# Editing an antibody Fv against a Medicago LisH-family protein

The target was the putative transcription factor interactor and regulator, LisH family, from *Medicago truncatula*.

Target sequence: MANNNSKEHVIFSVLQYLDDAGLKETVHTIERESGLYFDKEYFEDMILKGMWDEAEKYLSGFTKVEDNSHSTKIFFELRKQKYLEALVSNDRAKASNILMTDLIIFRSKSEALFKDLTHLLTIDNIRDHSLLSTYQDANSGRKNVMDEIKKVIKKNPKLDGKLNFPAIESQRLRRLLSERFHTYFLNLS

Starting Fv, numbered sequentially along each chain: VH: EVQLQQSGAELVKPGASVKLSCKASGYSFTFFYIHWVKQRPGRGLEWIGRINSDGINIKYNLKFKSKATLTVDKPSSTAYMQLSSLTSEDSAVYYCAREDWDDFDALQYWGQGTTLTVSS VL: QAVVTQESALTTSPGETVTLTCRSSTGAVKNGYLLNWVQEKPRHLFTGLIGGVEDRFPGVPARFSGSLIGNKAALTITGAQTEDEAIYFCALVYGDDWVFGGGTKLTVL

Co-folded model of the target and the binder:
């Protein structure tokens, strides 16, 4: 218990240091692999940029699609938007693959929904479908996904308690290291 | 906000037909379903059927398949339920309820109800 | 033809805990994604309470909780209040078909 808490404090200190050093990709990789801190703003930025595979990979460090209904909704929203964007860009092979590999898991939750999703593949003129005909651009769809996901993030037991970075003194890792290496410590601050 | 606005009370004669409406306002870029539910005093709720926002995906309770016809007018976002060959057994309050497909079989939003009275 | 069964009436007092149940004629209630709880207050005011087993809709008081107990779905009101006097319906989904229970009239005295 105390040993695990000590390891977590070290990881948070490393995250603080690397973030201060501008090593953003490394910070987010450690977040995903440790599962200790979910950077909501980073996740939302990936959604707004349409980085669906990256967003899902990041999320998978914290939860699985089957863990609870809130996790199920987040994965669904990501995969649905990826599917719709493939349909709008007329990439029917990609859309079909997303439906049959990523979206099929949701059929057991709503047969009506899966039937509607499947029907979208059969439409020759995608502008004639009511969902797609009101679709103005990818950014509008992505903002809607972000708004739906925001409703469930705080309620998700796999994410709740991981949304806040703990209070850590500025430059903690640098100070801890200087206590160990004072005989040859260079002025790096 | 999601809102469901139902048509006003109807007084009709036996043997006639009536068309009840449910205007949905709400989301862009999503499917939703309008469910229709019958309530008679002291008799609980009976599910009549559902229709998607496109008017294509329709499911009826077999009990109501010859009584009710569900349609949608997409430009006005209005769902309709037509009840045919009315009898006194059709006197009830009729509700529409909206299921957003993102919430997986969840009836969060309900209309205010339409009272139908079938009387000679 | 599936039948969904609820208690016809229950009585409780303010501050007490009460549990309403919902039983399927086809077997145990196992799939929480196929369950809804709905409240009817006077003047035909219907409000969704819980989707699935335990997901409270926005604005629903925390005293309402959902669960599975044995083979049944359950709605528990912890610390009942006088405004909780209402009729409570559960609905179960069987494939594409929805079946409502008869409703439980909750009286708070």
């Amino acid at each position: 218990m105390a040993n695990n808490n000590s390891k977590e404090h070290v990881i948070f200190s490393v995250l603080q240091y690397l973030d201060d050093a501008g090593l953003k990709e490394t910070v987010h990789t450690i977040e995903r692999e440790s599962g200790l801190y979910f950077d909501k703003e980073y996740f939302e930025d990936m959604i707004l940029k349409g980085m669906w595979d990256e967003a899902e990979k990041y999320l998978s460090g914290f939860t699985k699609v089957e863990d609870n209904s809130h996790s199920t909704k987040i994965f669904f929203e990501l995969r649905k938007q990826k599917y719709l964007e493939a349909l709008v860009s007329n990439d029917r092979a990609k859309a079909s693959n997303i439906l049959m590999t990523d979206l099929i898991i949701f059929r057991s939750k709503s047969e009506a929904l899966f039937k509607d999703l499947t029907h979208l593949l059969t439409i020759d003129n995608i502008r004639d479908h009511s969902l797609l005909s009101t679709y103005q651009d990818a950014n509008s769809g992505r903002k809607n996904v972000m708004d739906e996901i925001k409703k469930v993030i705080k309620k998700n037991p796999k994410l709740d308690g991981k949304l806040n970075f703990p209070a850590i003194e500025s430059q903690r890792l640098r100070r801890l290291l200087s206590e160990r290496f004072h005989t040859y410590f260079l002025n790096l601050s | 906000e999601v809102q469901l606005q139902q048509s006003g009370a109807e007084l009709v004669k036996p043997g006639a037909s009536v068309k009840l409406s449910c205007k949905a306002s709400g989301y862009s870029f999503t499917f939703f379903y309008i469910h229709w539910v019958k309530q008679r005093p002291g008799r609980g709720l009976e599910w009549i059927g559902r229709i998607n926002s496109d008017g294509i995906n329709i499911k009826y309770n077999l009990k109501f398949k010859s009584k009710a016809t569900l349609t949608v007018d997409k430009p006005s976002s209005t769902a309709y339920m037509q009840l045919s060959s009315l009898t006194s057994e059709d006197s009830a309050v009729y509700y529409c309820a909206r299921e957003d497909w993102d919430d997986f079989d969840a009836l969060q939003y309900w209309g205010q109800g339409t009272t139908l009275t079938v009387s000679s | 033809q599936a039948v969904v069964t609820q208690e016809s009436a229950l009585t409780t007092s303010p501050g007490e805990t009460v549990t309403l149940t919902c039983r399927s004629s086809t077997g145990a209630v196992k799939n929480g994604y196929l369950l809804n709880w709905v409240q009817e207050k006077p003047r035909h005011l219907f409000t969704g309470l819980i989707g699935g087993v335990e997901d409270r809709f926005p604005g629903v008081p925390a005293r309402f909780s959902g669960s599975l107990i044995g083979n049944k779905a359950a709605l528990t009101i912890t610390g009942a209040q006088t405004e909780d006097e209402a009729i409570y319906f559960c609905a179960l989904v069987y494939g594409d078909d929805w079946v409502f229970g008869g409703g439980t009239k909750l009286t708070v005295l």

Every structure here, and every gain, loss or unchanged result, was computed rather than measured.

## Step 1: heavy-chain tryptophan 101 to phenylalanine

Changing tryptophan 101 to phenylalanine in CDR-H3 made binding less likely, by the model. The tryptophan had rested against target Phe76, Lys80, Leu113 and Leu117. The smaller ring may have covered this patch less well in this background, but the variant could not be placed reliably. The starting design remained the incumbent.

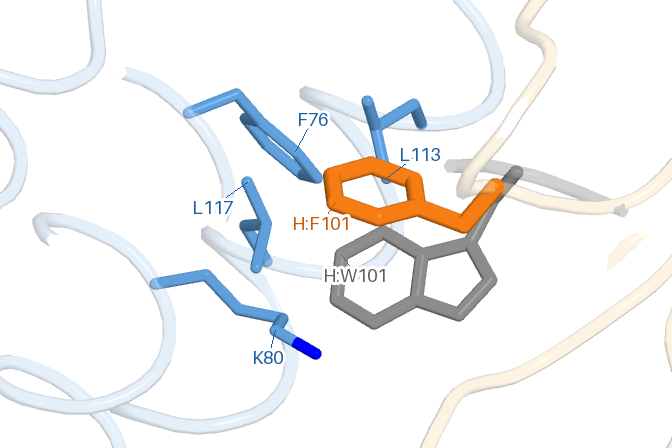
Heavy-chain tryptophan 101 (old, gray) to phenylalanine (new, orange), with target Phe76, Lys80, Leu113 and Leu117 (blue). Each close-up shows one of several predicted models, with close polar atoms joined by dashes; only those that persist from model to model count as bonds in the text.

## Step 2: heavy-chain asparagine 57 to tryptophan

With asparagine 57 changed to tryptophan in CDR-H2, the model judged the Fv far less likely to bind. The amide had hydrogen-bonded to target Asp116 and the Ala112 backbone, an arrangement a bulky indole probably could not reproduce. The edit was dropped.

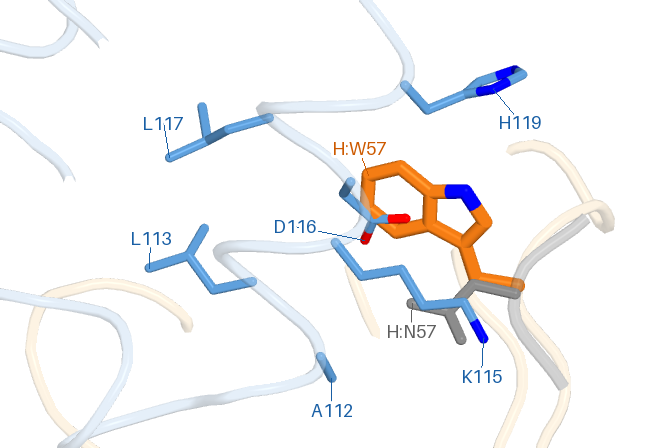
Heavy-chain asparagine 57 to tryptophan, near target Ala112, Lys115, Asp116 and His119.

## Step 3: heavy-chain phenylalanine 29 to tyrosine

Phenylalanine 29 to tyrosine, in CDR-H1, raised the modelled likelihood of binding. The phenylalanine had only grazed target Leu131, and the tyrosine made no lasting contact, so local contacts did not explain the gain. Elsewhere, light-chain Asp96 came to rest against target Ala112. This variant became the incumbent.

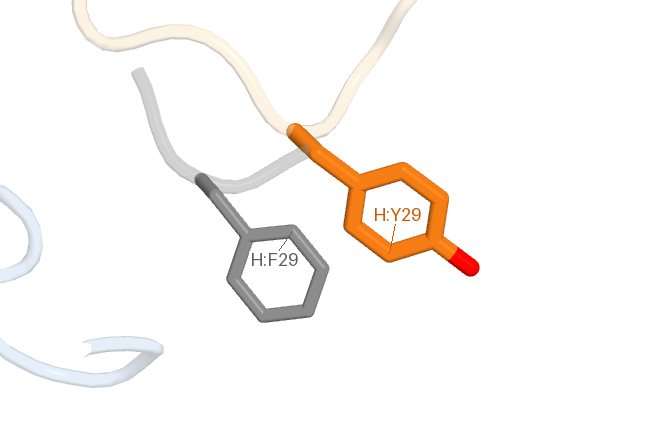
Heavy-chain phenylalanine 29 to tyrosine, with no target residue near enough to draw.

## Step 4: heavy-chain arginine 50 to histidine

Predicted binding became far less likely when CDR-H2 arginine 50 became histidine. The arginine had leaned on target Ala112, despite the like charge of nearby target Lys115. Histidine may have lacked the reach for that contact. The incumbent stood.

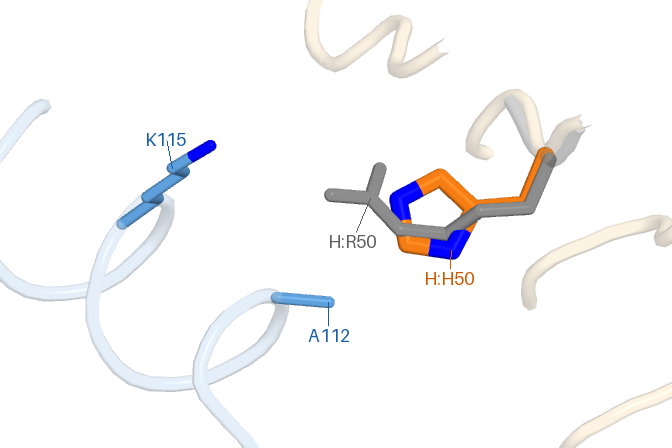
Heavy-chain arginine 50 to histidine, beside target Ala112 and Lys115.

## Step 5: heavy-chain tyrosine 33 to asparagine and aspartate 102 to asparagine

Asparagines at both 33 (CDR-H1) and 102 (CDR-H3) left the Fv far less likely to bind, by the model. Heavy-chain Tyr33 had lain against target Ala112 and Asp116, hydrogen-bonding to Asp116 and the backbones of Ala112 and Leu113. Heavy-chain Asp102 had formed a salt bridge with target Lys73, though close to acidic Glu77. Either loss could have mattered, and neither edit was kept.

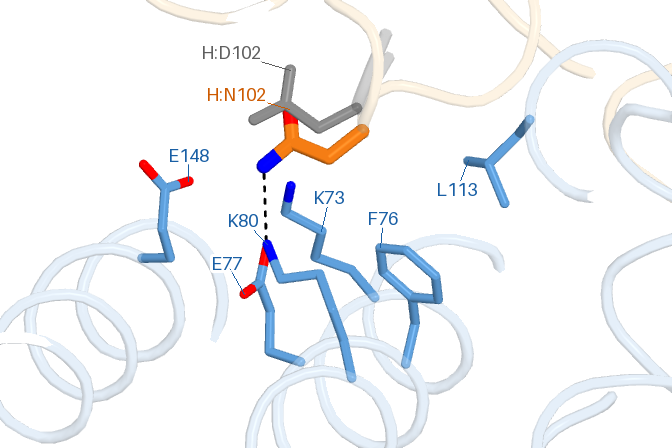
Heavy-chain aspartate 102 to asparagine, near target Lys73, Phe76, Glu77 and Glu148.

## Step 6: heavy-chain phenylalanine 104 to histidine

Phenylalanine 104 to histidine, in CDR-H3, sharply lowered the predicted chance of binding. The phenyl ring had nestled among target Thr72, Phe76, Phe106, Lys109, Ser110 and Leu113. A smaller, more polar ring presumably suited this largely nonpolar pocket poorly. Phenylalanine stayed.

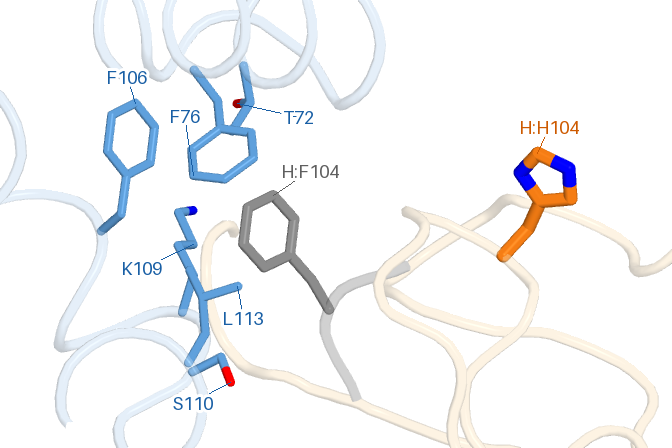
Heavy-chain phenylalanine 104 to histidine, among target Phe76, Phe106, Lys109 and Leu113.

## Step 7: light-chain aspartate 96 to asparagine

The model rated binding far less likely after aspartate 96 became asparagine in CDR-L3. The aspartate had touched target Glu111 and Ala112 and formed a salt bridge with Lys115. The asparagine contacted only Glu111, where it still made a hydrogen bond, suggesting that the lost charge pair mattered. The edit was discarded.

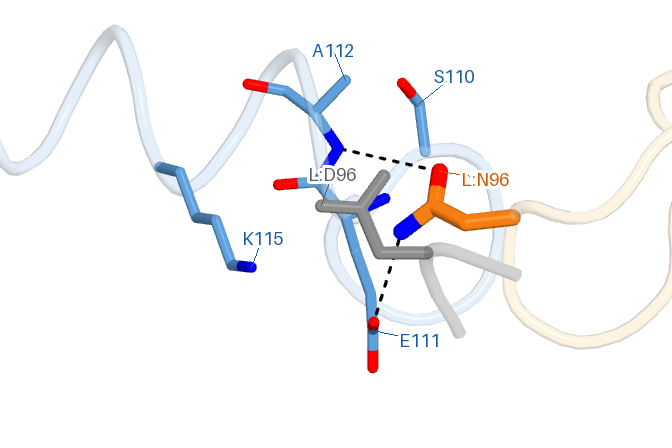
Light-chain aspartate 96 to asparagine, with target Glu111, Ala112 and Lys115.

## Step 8: heavy-chain asparagine 57 to aspartate

Asparagine 57 to aspartate gave an Fv much less likely to bind in the model. Aspartate kept the size but lacked the amide's hydrogen-bond donor and would have put negative charge beside target Asp116. Together with step 2, this suggested a need for a compact, neutral donor. The incumbent held.

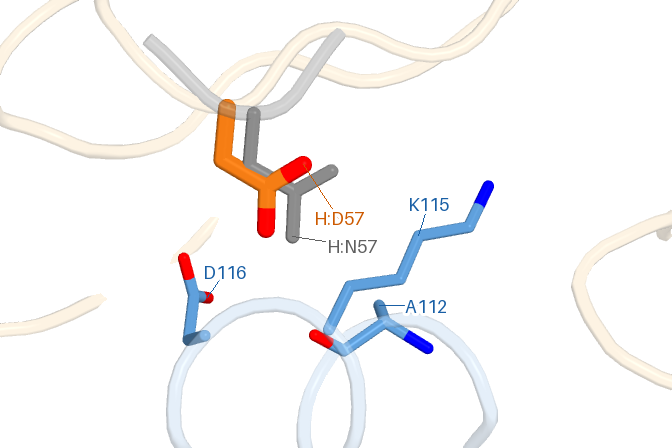
Heavy-chain asparagine 57 to aspartate, with target Ala112, Lys115 and Asp116.

## Step 9: heavy-chain aspartate 105 to glycine and light-chain aspartate 55 to tyrosine

Glycine in CDR-H3 together with tyrosine in CDR-L2 made modelled binding far less likely. Heavy-chain Asp105 had only brushed target Lys109 and Ser110, while light-chain Asp55 had hydrogen-bonded to target Ser69. A looser loop or a lost bond might have been responsible, but the edits were not separated. Both were dropped.

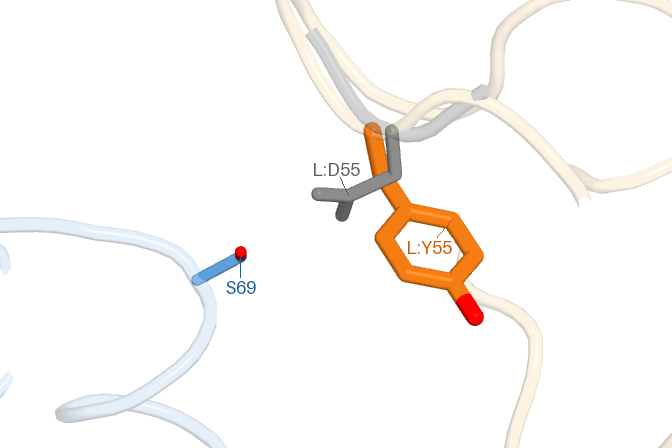
Light-chain aspartate 55 to tyrosine, beside target Ser69.

## Step 10: heavy-chain asparagine 52 to arginine

When CDR-H2 asparagine 52 became arginine, the computed likelihood of binding fell steeply. The asparagine had hydrogen-bonded to target Asp116. Arginine can pair with an acid, but was perhaps too long for this crowded site; no dependable structure emerged to check. Asparagine was retained.

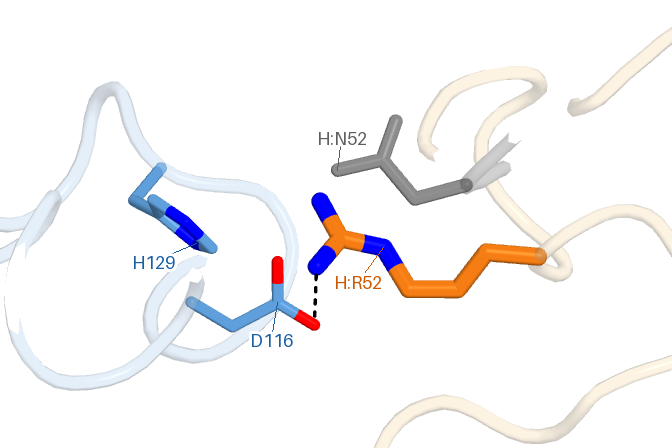
Heavy-chain asparagine 52 to arginine, with target Asp116 and His129.

## Step 11: heavy-chain threonine 30 to proline and phenylalanine 31 to leucine

Proline 30 and leucine 31 together made the Fv more likely to bind, by the model. In CDR-H1, the proline lightly touched target Ser130, whereas the threonine had made no stable contact. The leucine kept the phenylalanine's packing against target Asp116 and Leu131, though not His129. Proline may have stiffened the loop, but neither edit could be credited alone. Both entered the incumbent.

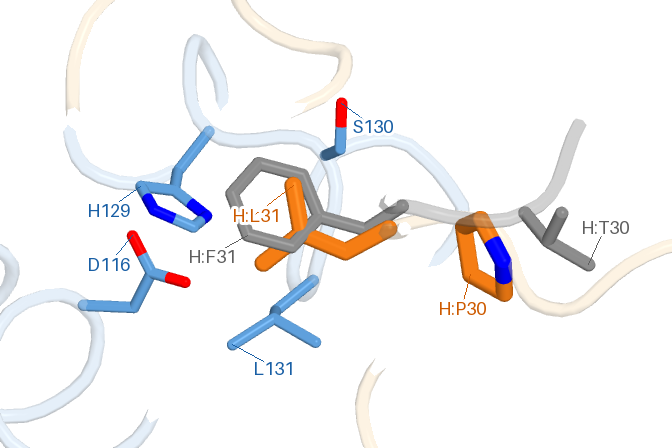
Heavy-chain threonine 30 to proline and phenylalanine 31 to leucine, with target Asp116, His129, Ser130 and Leu131.

## Step 12: heavy-chain tryptophan 101 to phenylalanine

On the current incumbent, tryptophan 101 to phenylalanine made predicted binding more likely. The smaller ring kept target Phe76, Leu113, Leu117 and Leu131 while giving up Lys80 and Asp116, including a hydrogen bond to the latter. The heavy-chain Pro30 backbone gained a hydrogen bond to target Ser130, and light-chain Tyr33 settled against target Ser69. The reversal from step 1 suggested that the intervening CDR-H1 edits had changed which ring fitted best. The edit was carried forward.

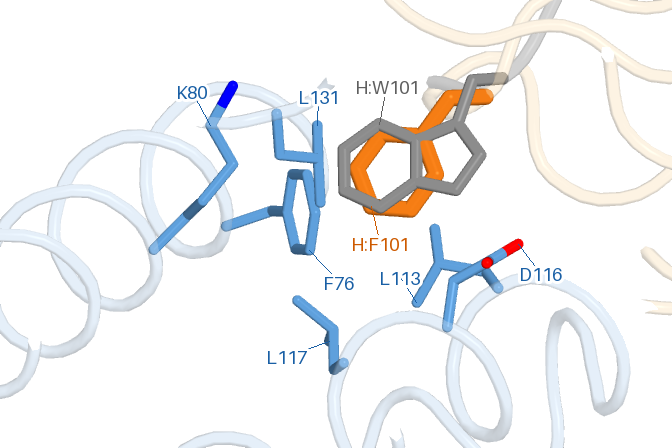
Heavy-chain tryptophan 101 to phenylalanine, among target Phe76, Leu113, Leu117 and Leu131.

## Step 13: light-chain tyrosine 33 to lysine

Tyrosine 33 to lysine, in CDR-L1, left the modelled chance of binding about the same. The tyrosine had contacted target Ser69 and Lys109, while the lysine found no steady partner. Those contacts appeared dispensable, or were offset by new packing of heavy-chain Asp102 against target Lys73. The incumbent stayed.

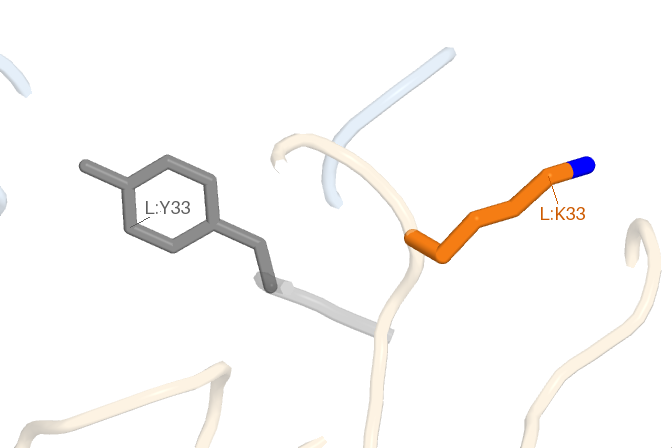
Light-chain tyrosine 33 to lysine, with no target residue near enough to draw.

## Step 14: light-chain glycine 32 to asparagine and leucine 34 to tyrosine

With asparagine 32 and tyrosine 34 in CDR-L1, the model found binding about as likely as before. Position 32 had no steady contact either way. Where the leucine had skimmed target Ser108 and Lys109, the tyrosine pressed against both and hydrogen-bonded to the Ser108 backbone, without evident benefit. Neither edit was adopted.

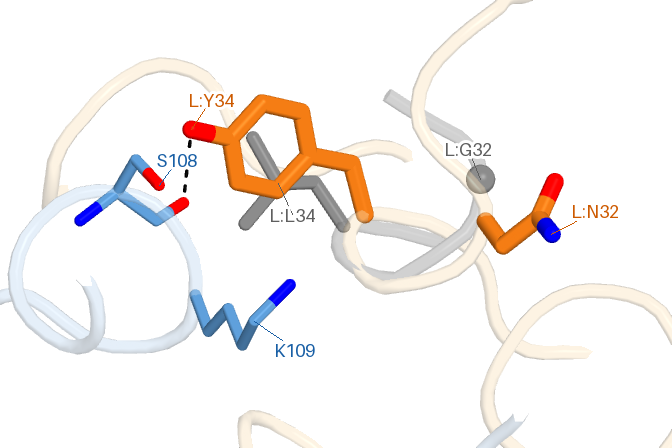
Light-chain glycine 32 to asparagine and leucine 34 to tyrosine, with target Ser108 and Lys109.

## Step 15: light-chain leucine 34 to tyrosine

Alone, leucine 34 to tyrosine left the predicted likelihood of binding essentially unchanged. The bond to the target Ser108 backbone formed again, but light-chain Tyr33 lost its packing against target Ser69, possibly cancelling any gain. Leucine stayed.

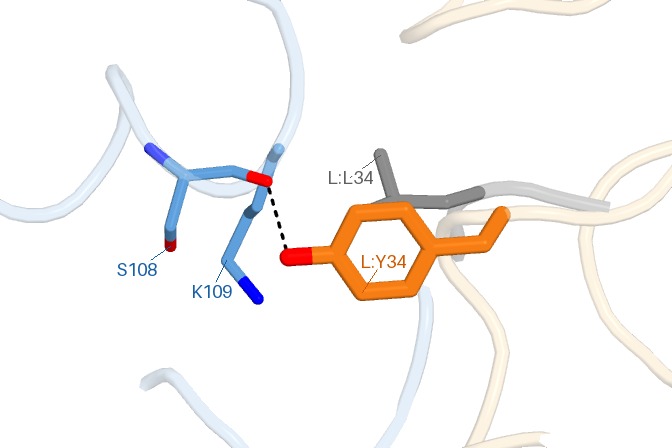
Light-chain leucine 34 to tyrosine, beside target Ser108 and Lys109.

## The resulting design and what the predictions favored

The best design came from step 12 and carried heavy-chain Tyr29, Pro30, Leu31 and Phe101. By the model, it was far more likely to bind than the start, with a confidently predicted interface.

Final Fv: VH: EVQLQQSGAELVKPGASVKLSCKASGYSYPLFYIHWVKQRPGRGLEWIGRINSDGINIKYNLKFKSKATLTVDKPSSTAYMQLSSLTSEDSAVYYCAREDFDDFDALQYWGQGTTLTVSS VL: QAVVTQESALTTSPGETVTLTCRSSTGAVKNGYLLNWVQEKPRHLFTGLIGGVEDRFPGVPARFSGSLIGNKAALTITGAQTEDEAIYFCALVYGDDWVFGGGTKLTVL

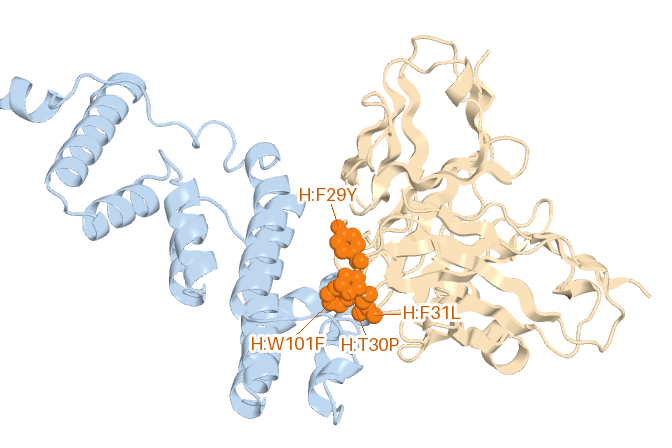
The final complex, with the target pale blue, the binder pale orange and the changed side chains as orange spheres.

The predictions favored nonpolar aromatic rings at heavy-chain 101 and 104, against the helical surface around target Phe76 and Leu113. Phenylalanine was preferred at 101 only alongside the edited CDR-H1, whose Pro30 and Leu31 met the target loop at Ser130 and Leu131.

Around target Ala112 and Asp116, they favored neutral hydrogen-bond donors, namely heavy-chain Asn52, Asn57 and probably Tyr33, with the long Arg50 alongside. An acid at light-chain 96 suited target Lys115; the case for heavy-chain Asp102 facing target Lys73 was less certain. The tested edits at light-chain 32 to 34 made little difference.

The predictions argued against bulk at heavy-chain 52 or 57, an acid at 57, histidine at 50 or 104, and neutralizing light-chain Asp96.